The target is large ribosomal subunit protein uL24: MGKTRIKKGDLVQVITRVRGRRNADGTKTSDLGKQGKVLEVIAETDRVLVEGVNRIKRHTKARPGVEGGIVEREAPIHISNVQLVDPETKKPTRVGIRTEQVERDGRTKTNRIRVAKRSGKDI

The starting binder is a nanobody: EVQLVESGGGLVQPGRSLTLSCAASGFTFLLYDMGWYRQAPGKQRELVAAILSDTPKYADSVKGRFTISRDNAKNSIYLQMNSLRPEDTALYYCAATDFFTDAQYWGQGTQVTVSS

Residues are numbered sequentially along each chain, not by an antibody scheme. All structures and binding outcomes here are computed, and none is measured.

The site spans target strands and loops, mixing nonpolar residues (L39, I42, L49, I56, V71, P76) with arginines (R58, R63, R73). The binder meets it with all three CDR loops and some framework. Each mutant is made from the running best, initially the starting binder.

The L30→W/F100→K mutant should bind far less avidly than the running best. Binder L30 in CDR1 rests on target L39 and L49, and F100 in CDR3 covers target I56 and A75. The mutant cannot be placed reliably. Tryptophan may crowd the first patch, while lysine brings charge to the nonpolar second.

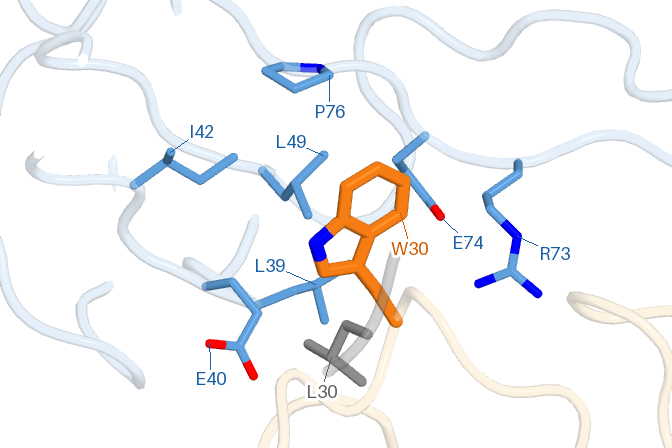
L30→W, old side chain gray and new orange, with target residues including L39, L49 and R73 in blue. Here and below, any dashes link polar atoms that lie close in one sampled model; the discussion ignores those that don't recur across predictions.

If the binder takes on S53→F/D102→T, its engagement will likely be impaired. S53 in CDR2 hydrogen-bonds to target R73, and D102 in CDR3 forms a salt bridge with target R58. The new binding mode is uncertain, but the mutations remove the hydroxyl and the charge that suit these arginines.

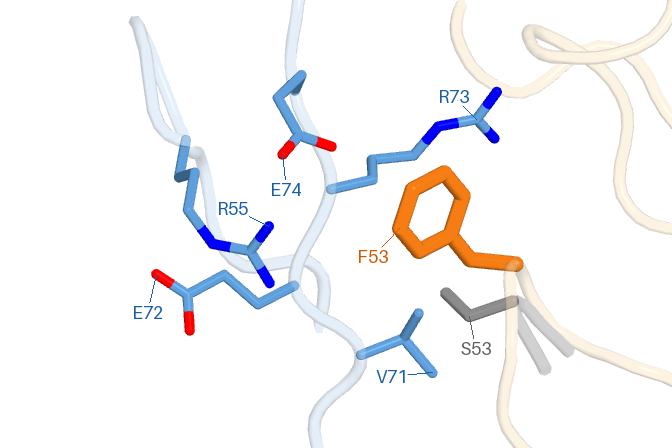
S53→F with target V71, E72 and R73.

The affinity of T97→V/Q104→E is estimated to be lower than that of the running best. Neither original CDR3 residue touches the target consistently, and the mutant has no dependable model, so contacts do not explain the loss.

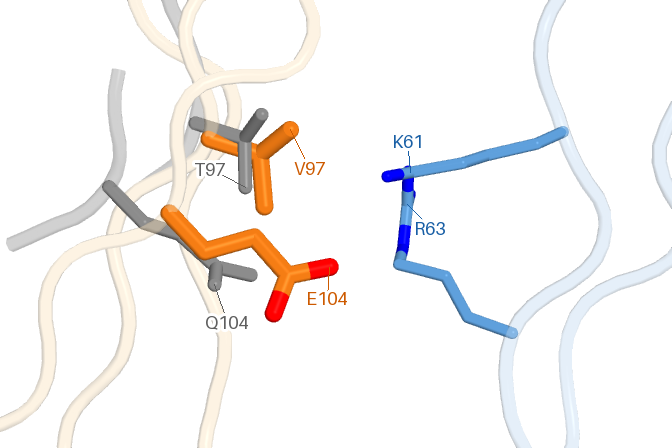
T97→V/Q104→E with target K61 and R63.

The predicted verdict on L52→E/A103→K is improved binding. Binder L52 in CDR2 lies against target T60 and V71. Glutamate keeps T60 and trades V71 for a salt bridge to target R63, while CDR3 position 103 has no lasting contact before or after. Binder L30 also gains target E40, and binder K57 slips off target V66. The new charge pair is the likeliest cause, though it is not tested alone. Both mutations are carried forward.

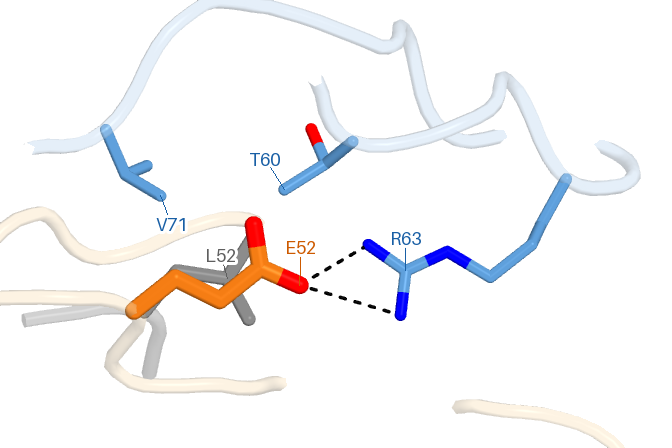
L52→E with target T60, R63 and V71.

The L31→E/S53→I mutant should bind much less avidly than the new running best. There, binder L31 in CDR1 nestles among target I42, L49 and P76, while S53 touches target V71 and hydrogen-bonds to the backbone of target E72. No clear arrangement emerges for the mutant. A carboxylate is probably costly in that nonpolar patch, and isoleucine offers no side-chain hydrogen bond.

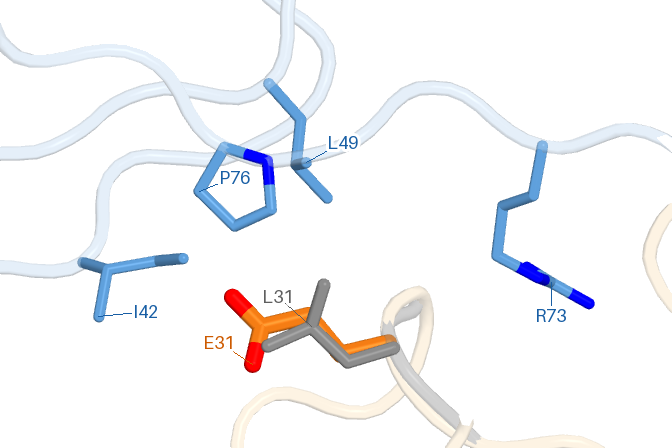
L31→E, laid onto the earlier design's pose, with target I42, L49 and P76.

With L30→R/S53→F, engagement will likely be severely impaired. Arginine puts a charge where binder L30 meets target L39, E40 and L49, and phenylalanine replaces the small serine beside target V71 and E72. Either could spoil the fit, but the mutant's contacts cannot be assigned with confidence.

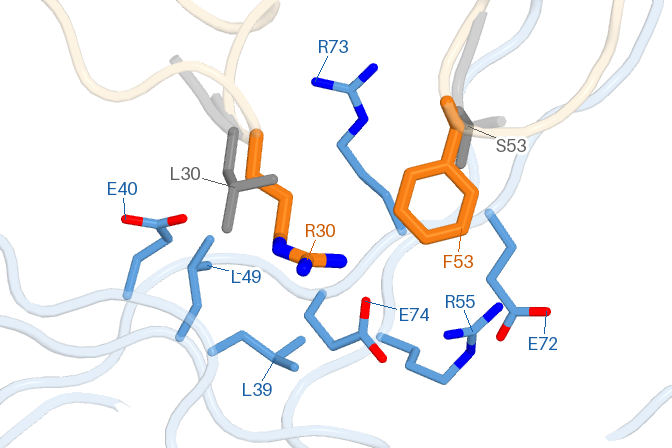
L30→R/S53→F with target L39, E40, L49, E72 and R73.

For L30→I/D102→N, estimated affinity is lower than that of the running best. Binder I30 keeps target E40 and L49 but loses L39, and N102 reduces the salt bridge with target R58 to a hydrogen bond. Binder D33 picks up a bridge to that arginine, apparently without making up the difference.

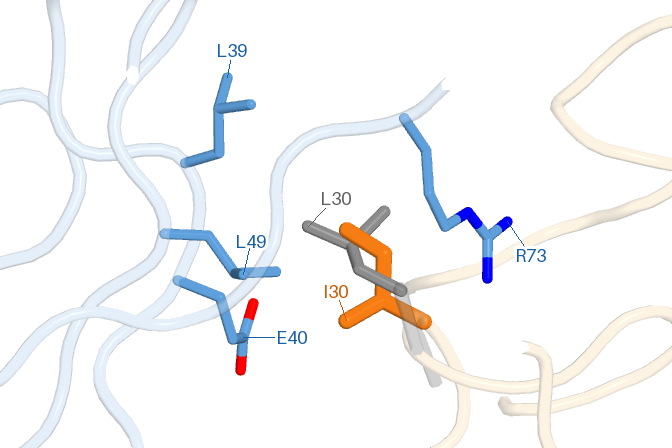
L30→I with target L39, E40 and L49.

The computed verdict on E52→D/S53→F is much worse binding. Aspartate keeps the charge of binder E52 but may be too short to reach target R63, and phenylalanine again removes the hydroxyl near target E72. With no trustworthy placement, and S53→F already present in other losses, the effect of aspartate itself stays open.

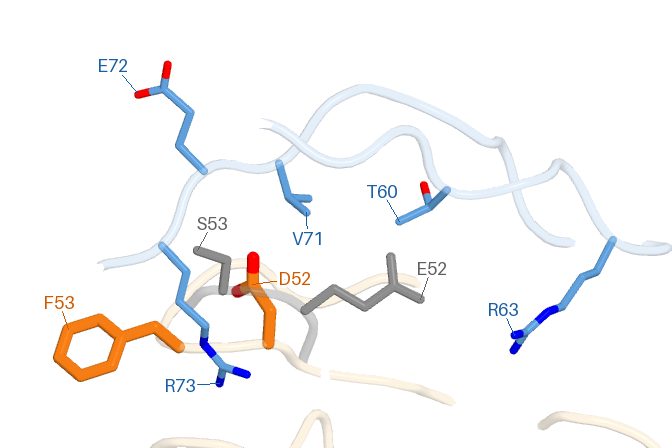
E52→D/S53→F with target T60, R63 and E72.

The Y58→M/F100→H mutant should bind less avidly than the running best. CDR2 position 58 only grazes target G65 and V66 with either residue. Binder H100 retains target I56 and A75, but loses the phenylalanine's contact with target P76 and its backbone hydrogen bond to target R58. The smaller, more polar ring probably covers this surface less well.

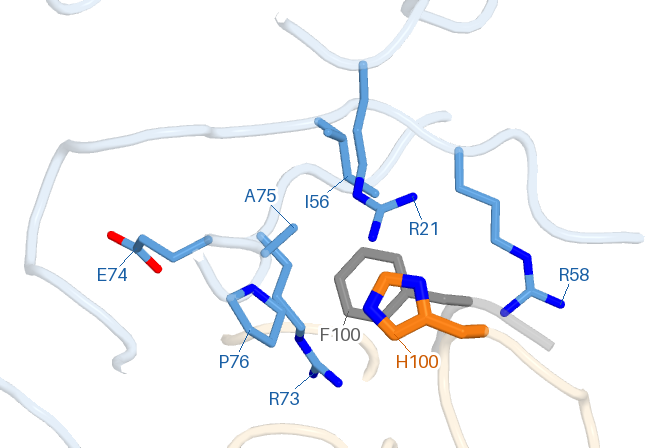
F100→H with target I56, R58, A75 and P76.

If the binder takes on D33→N/D98→G, its engagement will likely be enhanced. D33 in CDR1 gives up a salt bridge to target R73, and asparagine makes no stable contact; neither does CDR3 position 98, before or after. Target R73 now pairs with binder D54 and lies against binder F100, although binder L30 and D60 lose backbone hydrogen bonds. The arginine's new surroundings may account for the gain, but neither mutation can be credited alone. Both join the running best.

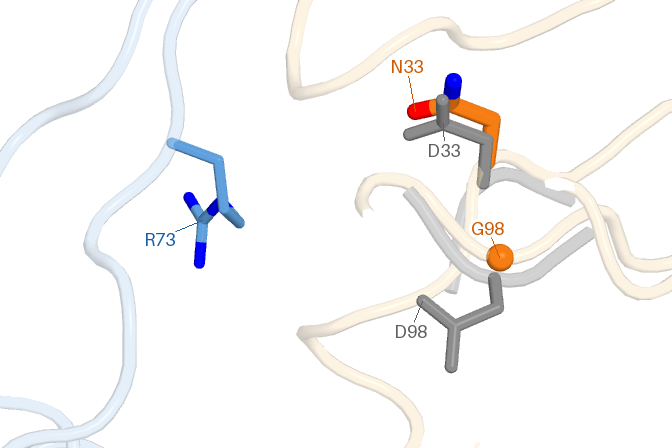
D33→N/D98→G with target R73.

The affinity of T28→I/E52→L is estimated to be far below that of the running best. CDR1 position 28 touches target E40 and I42 either way. Leucine at 52 regains target V71 but forfeits the salt bridge to target R63 and a hydrogen bond to target T60. The bridge from binder D54 to target R73 also goes. This reversal strengthens the inference that E52 drives the earlier gain.

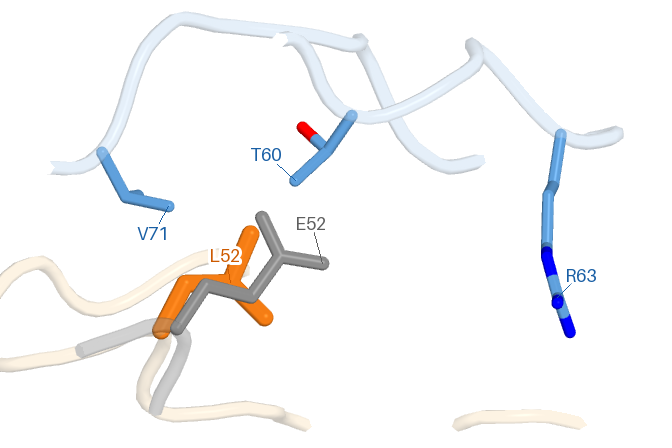
E52→L with target T60, R63 and V71.

For T55→V/K57→R, the predicted verdict is improved binding. In CDR2, T55 only brushes target V71, whereas valine settles against it, plausibly because a methyl suits that nonpolar neighbor better than a hydroxyl. Binder K57 touches target V66 and hydrogen-bonds to the backbone of target E67, while arginine merely skims that loop. Hydrogen bonds also return from binder S53 to target R73 and from binder D60 to target G65. This mutant becomes the running best.

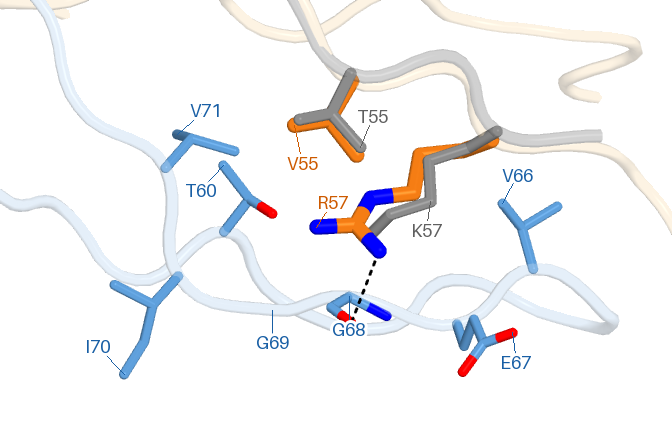
T55→V/K57→R with target V66, E67 and V71.

The R57→M/A59→I mutant should bind less avidly than the running best. Binder M57 leans on target V66, while I59 in CDR2, like alanine, hardly reaches the target loop. Hydrogen bonds from binder E52 to target T60 and from binder D60 to target G65 disappear, which may outweigh the added nonpolar contact.

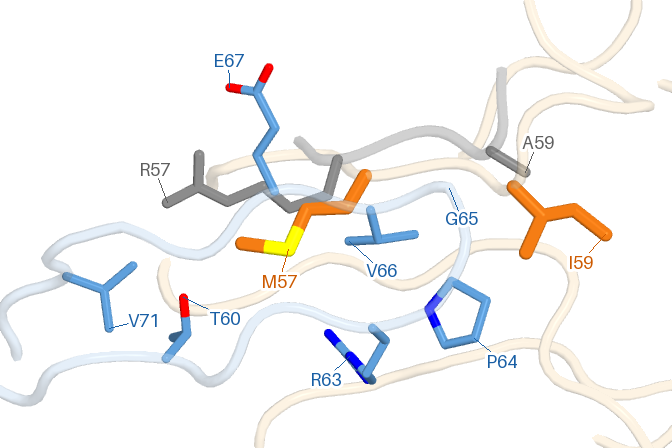
R57→M/A59→I with target P64, G65 and V66.

With L31→N/S53→T, engagement will likely be greatly impaired. Asparagine puts a polar amide where binder L31 meets target L49 and P76. Threonine keeps a hydroxyl, but its branch might disturb the serine's hydrogen bonds to target E72 and R73. Both explanations are tentative, since the mutant's position on the target is unresolved.

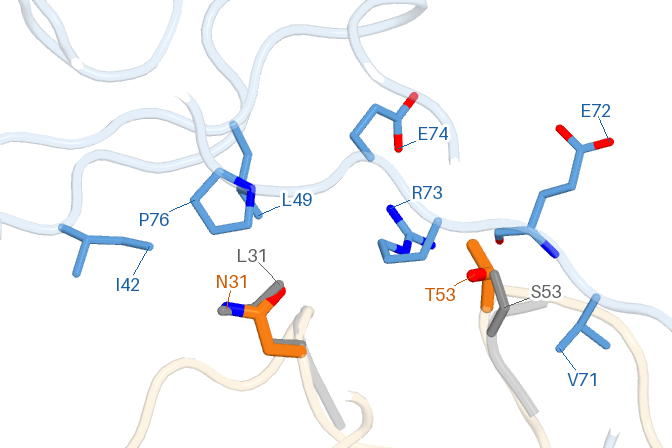
L31→N/S53→T, laid onto the earlier design's pose, with target L49, E72, R73 and P76.

The S53→D/A59→L mutant has a lower estimated affinity than the running best. Binder D53 keeps the hydrogen bond to target E72 and forms salt bridges with target R55 and R73, while L59 reaches target G65 and V66. However, binder D54 loses target R73, binder V55 loses target V71, and binder R57 approaches the like charge of target R63. The new contacts seem to cost more than they bring.

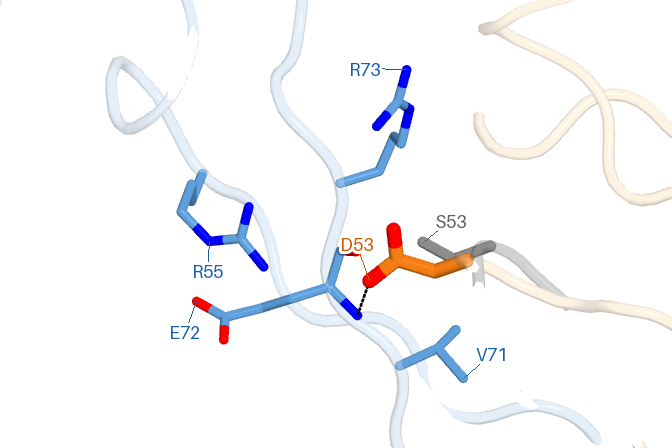
S53→D with target R55, E72 and R73.

The computed verdict on L30→F/L31→I is much weaker binding. Binder F30 keeps the leucine's partners and adds target R73, but I31 loses target P76. Binder S53 and D54 both lose their bonds to target R73. Both replacements are nonpolar, which suggests that shape matters here too.

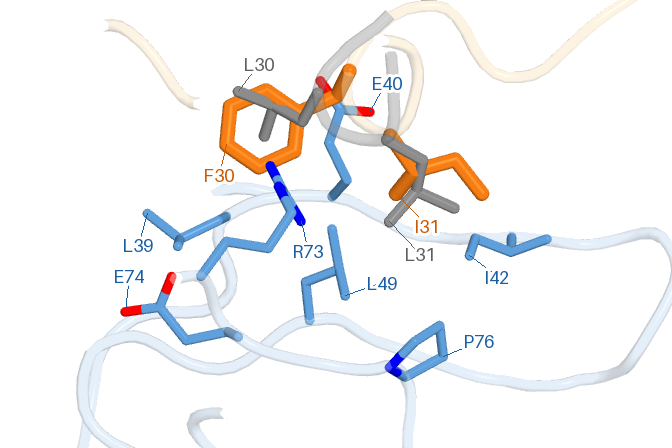
L30→F/L31→I with target L39, L49, R73 and P76.

The overall best carries D33→N/L52→E/T55→V/K57→R/D98→G/A103→K, has a confidently modelled interface, and is predicted to bind far better than the start: EVQLVESGGGLVQPGRSLTLSCAASGFTFLLYNMGWYRQAPGKQRELVAAIESDVPRYADSVKGRFTISRDNAKNSIYLQMNSLRPEDTALYYCAATGFFTDKQYWGQGTQVTVSS

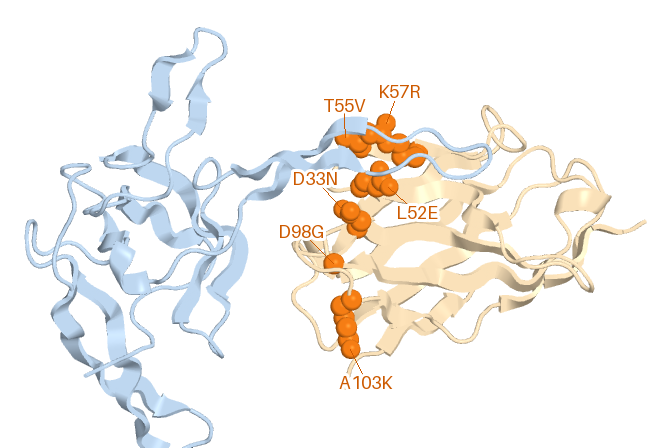
The final complex, target pale blue and binder pale orange, with side chains that differ from the start as orange spheres.

Against this target, the predictions favor nonpolar anchors combined with well-placed polar partners for its arginines. Binder L30 and L31 cover the patch around target L49, F99 and F100 lie across the region of target I56, R58 and R73, V55 meets target V71, and framework L47 meets target R63 and V66. The preferred polar set is glutamate at binder 52 for target T60 and R63, a small serine at 53 for target E72 and R73, and aspartate at 54 for target R73.

The predictions disfavor charge, polarity or altered shape at binder 30 and 31, anything tried in place of S53, polar replacements for F100, and loss of the acid at 52 or 102. Because every mutant carries paired mutations, these single-position preferences remain inferences. They also suggest avoiding new contacts that displace the binder's hydrogen bonds and salt bridges around target T60, R63 and R73 unless the surrounding interface gains overall.